An arginine on a helix of the target, a HEAT repeat domain-containing protein from Enterobacteriaceae, distinguished the site by meeting both an aromatic ring and a carboxylate from the starting antibody Fv. All structures and binding effects described here were computed, not measured.

Target sequence: MTQDIIDLLIRNVESGGASTRMAALKALGEGAPATNEVIACLKKAAEEGGSDTRCAALSALGRIFRK

Starting Fv: VH: EVQLVESGGGLVQPGRSLRLSCAASGFTFSSYNMHWVRQAPGKGLEWVSGIYAITGTTGYADSVKGRFIISRDNAKNSLHLQMNSLRVEDTALYYCAKMSYISVRIGGSYHEQLDVVWGQGTTVTVSS VL: QSVLTQPPSVSGAPGQRVTISCTGSSSYLELDDEVHWYQQLPGTAPKLLIYDNDERPSGVPDRFSGSKSGTSASLAITGLQAEDEADYYCQSLDFSLSAYVFGGGTRLTVL

Backbone model:
């Protein structure tokens, strides 16, 4: 996953409506590296999001570390 | 409470520059994306520029790309817009905005709600 | 860049129902992204009215409602009141650019 795609996904986690946010969180978990930037995005979503966002962010956090 | 206060507007001639500022308070400024939105007299809202907290990336509307530069100073809790090569069509009220989803607790769960906070705006008039 | 098209004006009498449409362009749309609606009373900053297609923030009366189907979103106002006379804007995220896009606005006149 190129940095350009990672940046796009992070911006969409922060700015998108509900469906876009869920898709971006899932995509980060499937293919993003466990960089400080990605971890910060996912931790914020897990700590500050609604219940669905928190669950998706926690799942994505686990997935990025499986690699 | 979240507050945004814009400043730096004024009357300038075409081709000149202005720098807008927005003082932010009531939230952790460095953690949130920030935006500029403008409204020309008698016209609609136009998103101008945004700056993303996590990525540090910036975005611009096509109408201002190459002329305007958005920036932030996290130590001073301030957002800025450097406006170069100003044109008559840049005449507008410029708002600083925080557009973010916040978590509110309803019953035993957290619900996401879009929260949009605007400043009062600062007027830019570009006229010869 | 994406365009959201709204009718320039709509009107209705007190107590009636009006709708305001917001349609994405065919060339590239934020078809799968949520639409937000703002009310702007004369001389004031815009106020969030509807978010995520059909959700109302606290303090917005239930006579305001939103919907989205395909490339189009709609704001409905029932029981129209004189204080509803305002400009209304739809907004969405341009997914590919991660940039916000506003519709051109609709002036609602209460007759």
């Amino acid at each position: 996953m190129t940095q350009d795609i990672i940046d796009l996904l992070i911006r969409n986690v922060e700015s998108g409506g509900a469906s876009t946010r869920m898709a971006a969180l899932k995509a980060l978990g499937e293919g993003a590296p466990a960089t400080n930037e990605v971890i910060a995005c996912l931790k914020k979503a897990a700590e500050e999001g609604g219940s669905d966002t928190r669950c998706a962010a926690l799942s994505a956090l686990g997935r990025i570390f499986r690699k | 409470e979240v507050q945004l206060v814009e400043s730096g507007g004024g009357l300038v001639q075409p081709g000149r520059s202005l720098r807008l500022s927005c003082a932010a308070s009531g939230f952790t400024f460095s953690s949130y994306n920030m935006h500029w939105v403008r409204q020309a007299p008698g016209k609609g809202l136009e998103w101008v520029s945004g700056i993303y907290a996590i990525t540090g990336t910036t975005g611009y509307a096509d109408s201002v790309k190459g002329r305007f530069i958005i920036s932030r100073d996290n130590a001073k809790n301030s957002l800025h817009l450097q406006m170069n090569s100003l044109r008559v069509e840049d005449t507008a009220l410029y708002y600083c905005a925080k557009m973010s989803y916040i978590s509110v607790r309803i019953g035993g769960s957290y619900h996401e709600q879009l929260d949009v906070v605007w400043g009062q705006g600062t007027t830019v008039t570009v006229s010869s | 860049q994406s365009v959201l098209t709204q009718p320039p004006s709509v009107s209705g009498a007190p107590g009636q129902r009006v709708t305001i449409s917001c349609t994405g362009s065919s060339s590239y749309l934020e078809l799968d992204d949520e639409v937000h609606w703002y009310q702007q009373l004369p001389g004031t900053a815009p106020k969030l009215l509807i978010y995520d297609n059909d959700e109302r923030p606290s303090g917005v009366p239930d006579r305001f409602s939103g919907s989205k189907s395909g490339t189009s979103a709609s704001l409905a106002i029932t029981g129209l009141q004189a204080e509803d006379e305002a400009d209304y804007y739809c907004q969405s995220l341009d997914f590919s650019l991660s940039a916000y896009v506003f519709g051109g606005g609709t002036r609602l006149t209460v007759l």

Antibody residues are labelled HC (heavy chain) or LC (light chain) and numbered sequentially along each chain. Each mutant was built on, and compared with, the incumbent, the best design up to that point.

For predicted binding, HC p.Thr55Phe in CDR-H2 was harmful. The threonine had rested against target Asp7 and Ile10, whereas the mutant could not be placed reliably. A phenyl ring may have been too bulky so close to this helix.

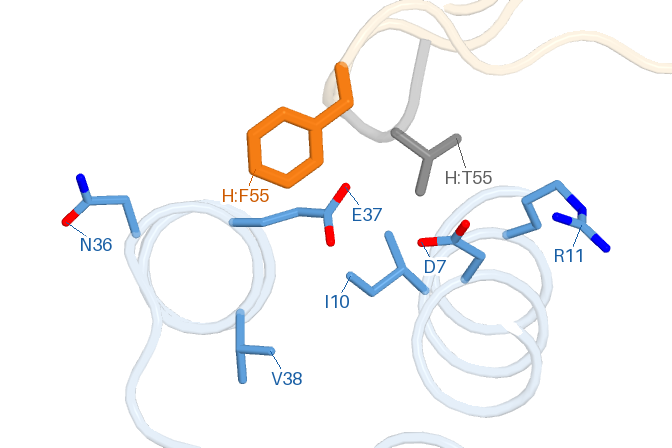
HC p.Thr55Phe overlaid on the earlier pose near target Asp7 and Ile10, with the old side chain gray, the new one orange and target residues blue. Dashes in these pictures mark polar contacts in a single prediction; a bond that most other predictions lack is treated as absent in the text.

Relative to the incumbent, HC p.Ser103Arg in CDR-H3 made the modelled interaction neither stronger nor weaker. Serine had hydrogen-bonded to the backbone of target Gly49; arginine bonded to that of target Glu47 and lay against Glu48 and Gly49. It also approached target Arg54, whose like charge may have offset the added contact. Serine was kept.

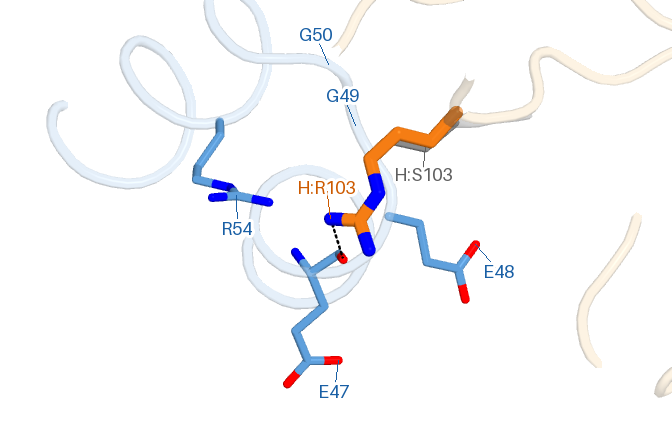
HC p.Ser103Arg with target Glu47, Glu48, Gly49 and Arg54.

Introducing LC p.Asp33Leu into CDR-L1 left the predicted affinity unchanged. Aspartate had hydrogen-bonded to target Thr20 and the Gly17 backbone, while leucine only grazed Thr20. Some CDR-L3 packing was also lost, but new hydrogen bonds, from LC Glu34 to target Thr20 and from HC Asn33 to target Ser15, may have compensated. The mutation was not retained.

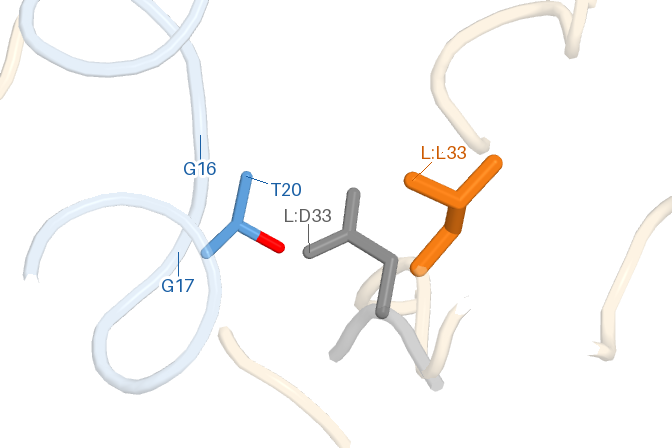
LC p.Asp33Leu with target Gly16, Gly17 and Thr20.

The HC p.Tyr32Gln mutant, altered in CDR-H1, kept the computed binding strength of the incumbent and did not replace it. Tyrosine's hydrogen bond to target Glu48 gave way to a marginal contact with target Lys44, suggesting that the bond had contributed little.

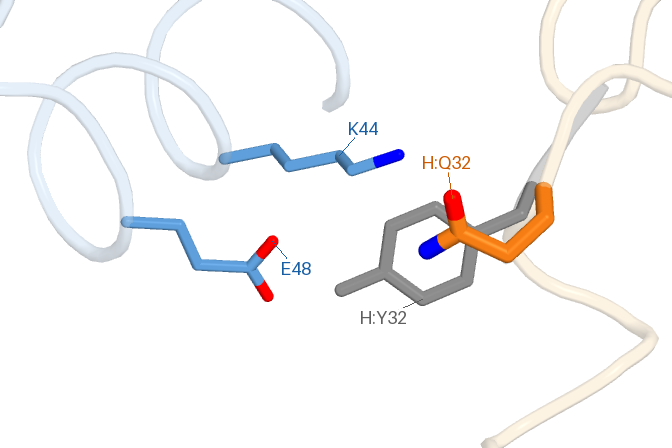
HC p.Tyr32Gln with target Lys44 and Glu48.

LC p.Asp52Tyr in CDR-L2 gave a binder predicted to be looser than the incumbent. Aspartate had only skimmed target Gly17 and Ala18, and no dependable arrangement emerged for the mutant. The contacts left the cause open, though a large ring might have crowded this turn of the target.

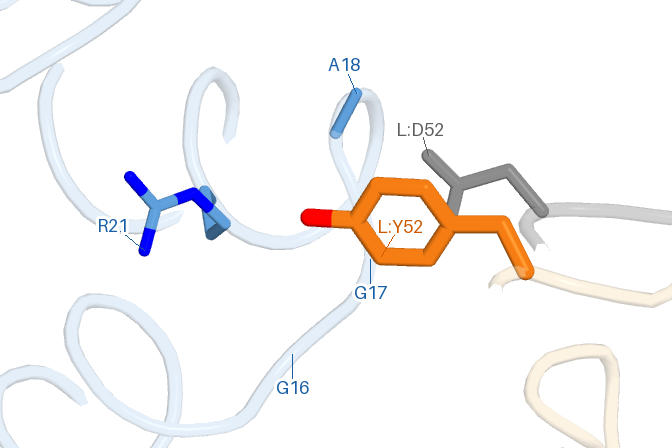
LC p.Asp52Tyr with target Gly17, Ala18 and Arg21.

For modelled binding, HC p.Tyr52Phe in CDR-H2 was inconsequential. Both rings lay against target Arg11, so the hydroxyl appeared dispensable. The starting design remained the incumbent.

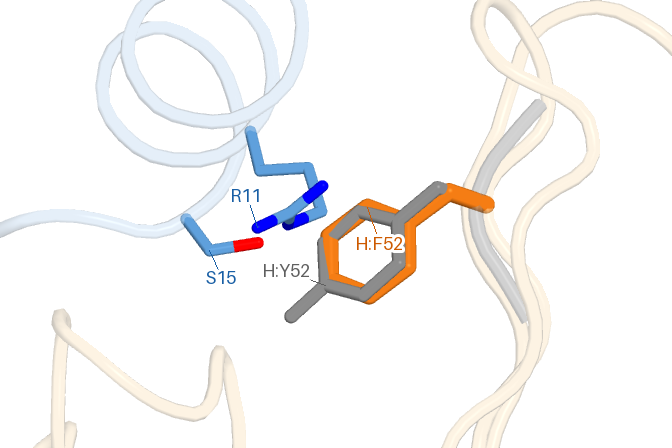
HC p.Tyr52Phe with target Arg11 and Ser15.

Compared with the incumbent, HC p.Tyr101Leu in CDR-H3 made the predicted interaction weaker. Tyrosine had been the aromatic partner of target Arg21, the arginine that also formed a salt bridge with HC Glu112. The mutant's position on the target was uncertain. An aromatic face can attract a guanidinium group through a cation–π interaction, and leucine probably lacked the flat surface this position needed.

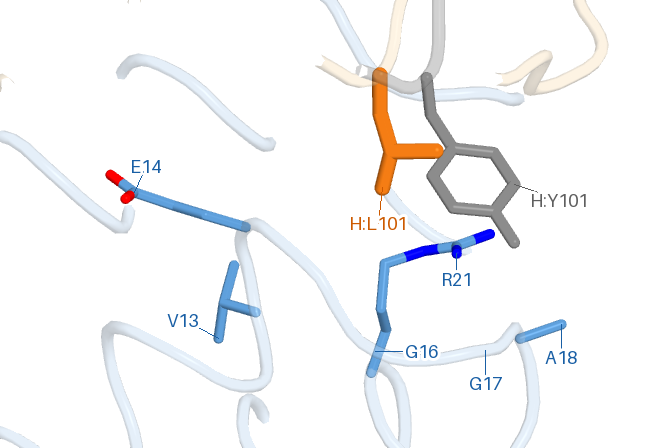
HC p.Tyr101Leu with target Glu14, Gly16 and Arg21.

Placing HC p.Thr57His in CDR-H2 left the expected affinity about the same. Threonine had lain at the fringe of target Asp7 and Arg11, and histidine made fuller contact with Arg11. Hydrogen bonds also appeared from HC Tyr52 to target Ser15 and from HC Tyr101 to target Arg21. Why these additions brought no benefit was unclear, and threonine stayed.

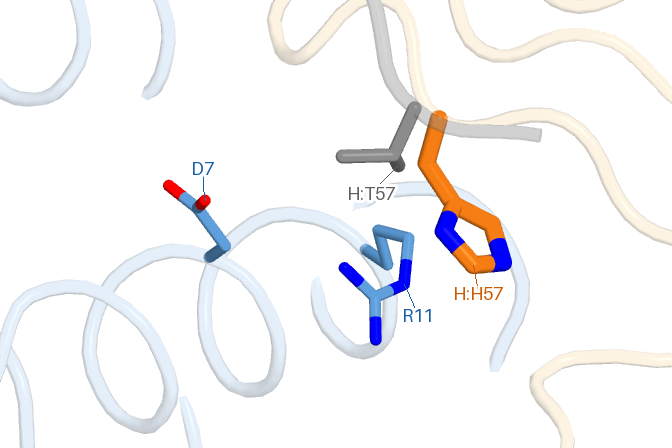
HC p.Thr57His with target Asp7 and Arg11.

The LC p.Glu34Asp mutant, altered in CDR-L1, matched the incumbent in predicted strength. Glutamate had stretched along target Gly17, Ala18 and Ser19, hydrogen-bonding to the backbone of the latter two and to the serine side chain. The shorter aspartate kept only the Gly17 contact and the Ala18 bond, and LC Asp33 lost its bond to target Gly17. Exposed backbone amides at the start of a helix suit a carboxylate, which may explain why either acid served. Glutamate was retained.

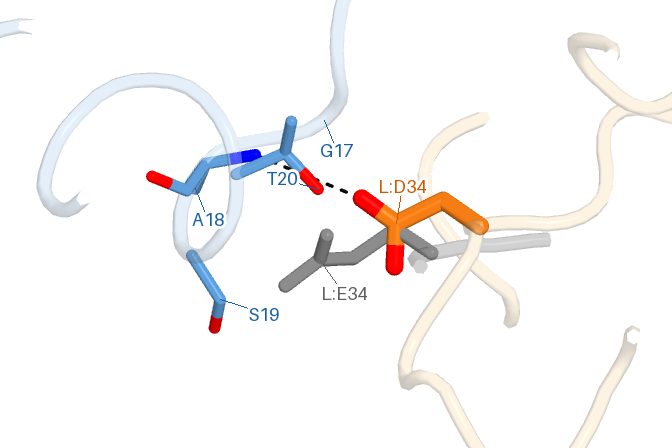
LC p.Glu34Asp with target Gly17, Ala18, Ser19 and Thr20.

LC p.Leu93Trp in CDR-L3 yielded a binder predicted to be tighter, and it became the incumbent. Leucine had touched only target Ser15; tryptophan covered Ser15 and Gly16 and hydrogen-bonded to target Asn12. LC Phe95 exchanged its contact with target Thr20 for a backbone hydrogen bond to Asn12, HC Tyr101 gained a bond to target Arg21, and HC Glu112 settled against target Thr53. The broad indole plausibly suited the low surface formed by serine and glycine while supplying a hydrogen-bond donor that leucine lacked.

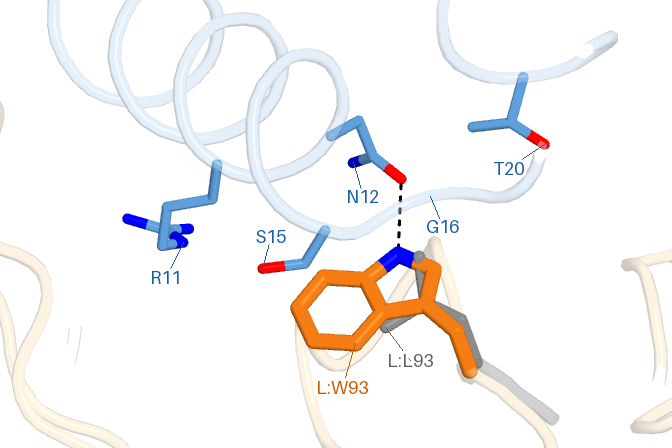
LC p.Leu93Trp with target Asn12, Ser15 and Gly16.

For predicted binding, HC p.Tyr52Arg was severely harmful. The ring that had lain against target Arg11 was removed, and no trustworthy placement was obtained. Setting one arginine opposite another probably added repulsion to the loss of aromatic packing.

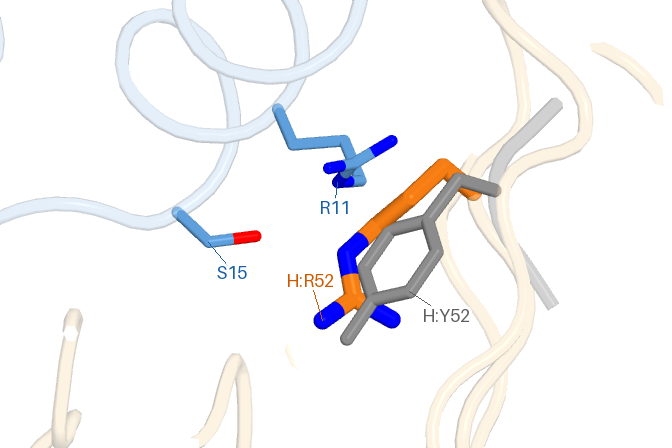
HC p.Tyr52Arg overlaid on the earlier pose, with target Arg11 and Ser15.

Relative to the incumbent, HC p.Tyr52Gln made the computed interaction far weaker. Again the ring facing target Arg11 was gone and the binding geometry was unresolved. Because glutamine is neutral, repulsion could not account for both results; loss of the aromatic ring was the likelier shared cause.

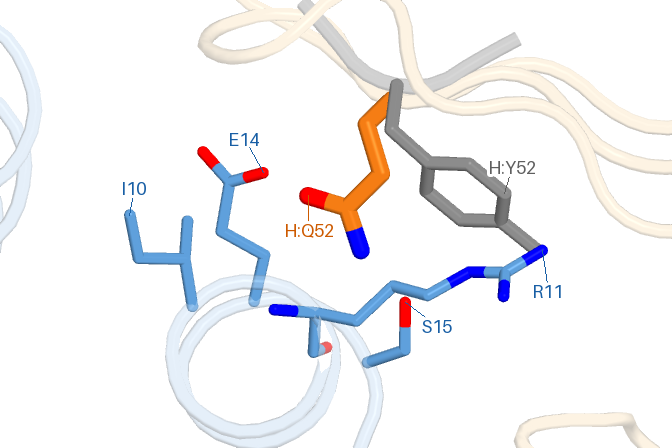
HC p.Tyr52Gln with target Ile10, Arg11, Glu14 and Ser15.

Introducing HC p.Tyr52Phe into the binder that now carried LC Trp93 increased its predicted affinity, and the mutation was carried forward. Phenylalanine met target Arg11 as tyrosine had, consistent with a need for a ring. The contacts explained neither the gain nor why the same mutation had been neutral alongside LC Leu93.

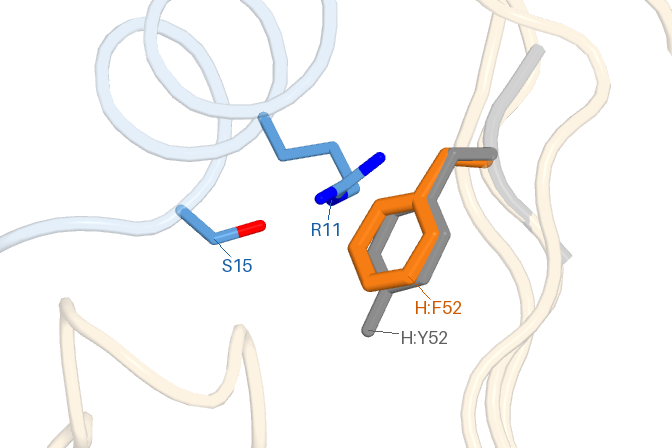
HC p.Tyr52Phe in the LC Trp93 background, with target Arg11 and Ser15.

The modelled interaction of the HC p.Tyr101Trp mutant gained strength over the incumbent, which it replaced. Tryptophan preserved the packing against target Arg21 and added a hydrogen bond to the target Gly16 backbone. Elsewhere, LC Asp52 gained a bond to the target Ala18 backbone and LC Glu34 gained packing against target Ser19, while HC Asn33 lost a bond to target Ser15. Taken with the leucine result, this suggested that the position rewarded a broad aromatic face, with the indole NH possibly providing a further anchor.

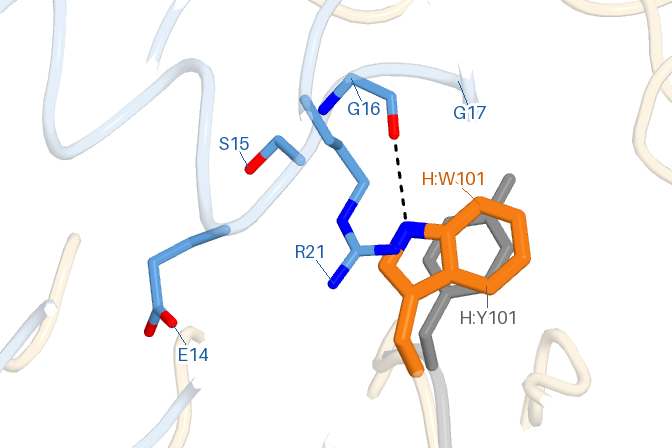
HC p.Tyr101Trp with target Gly16 and Arg21.

HC p.Ser103Arg, made in this incumbent, gave a binder predicted to be far looser and was discarded. Serine's hydrogen bond to the target Gly49 backbone disappeared, arginine found no consistent partner, and the Fv shifted on the target. Contacts were also lost between HC Tyr110 and target Arg54, LC Glu34 and target Gly17, and LC Asp52 and target Ala18. The long, charged side chain tolerated in the starting design apparently no longer fitted, although no single intervening mutation could be held responsible.

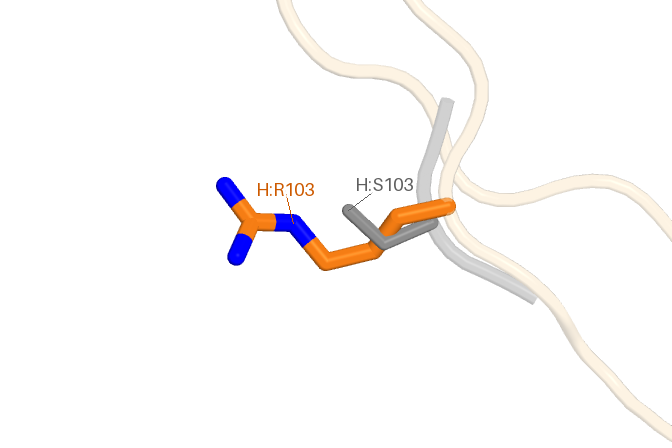
HC p.Ser103Arg, with the preceding binder overlaid on the mutant's pose.

The best design overall combined LC p.Leu93Trp, HC p.Tyr52Phe and HC p.Tyr101Trp. It was predicted to bind far better than the starting Fv, and its interface was modelled with moderate confidence.

Final Fv: VH: EVQLVESGGGLVQPGRSLRLSCAASGFTFSSYNMHWVRQAPGKGLEWVSGIFAITGTTGYADSVKGRFIISRDNAKNSLHLQMNSLRVEDTALYYCAKMSWISVRIGGSYHEQLDVVWGQGTTVTVSS VL: QSVLTQPPSVSGAPGQRVTISCTGSSSYLELDDEVHWYQQLPGTAPKLLIYDNDERPSGVPDRFSGSKSGTSASLAITGLQAEDEADYYCQSWDFSLSAYVFGGGTRLTVL

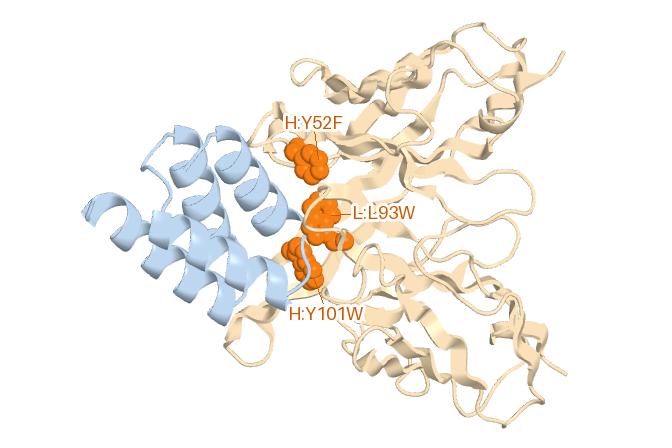
The final complex, with the target pale blue, the binder pale orange and side chains that differ from the start as orange spheres.

Overall, the predictions favored aromatic side chains against the target's arginines and the small residues between them: phenylalanine at HC 52 on Arg11, tryptophan at HC 101 on Arg21, and tryptophan at LC 93 across Ser15 and Gly16, bonded to Asn12. They also retained small hydroxyl-bearing residues at HC 55, against target Asp7 and Ile10, and at HC 103, beside target Gly49. Other parts of the modelled interface were never varied, including HC Glu112 in its salt bridge with target Arg21, HC Ile54 among target Ile10, Glu14, Glu37 and Cys41, and the HC Tyr110 backbone paired with target Ser51. Either acid served at LC 34 near target Ala18, and HC 32, HC 57 and LC 33 each tolerated the one replacement tried. The predictions disfavored the non-aromatic replacements at HC 52 and HC 101, bulky rings at HC 55 and LC 52, and, once the favored aromatics were in place, arginine at HC 103.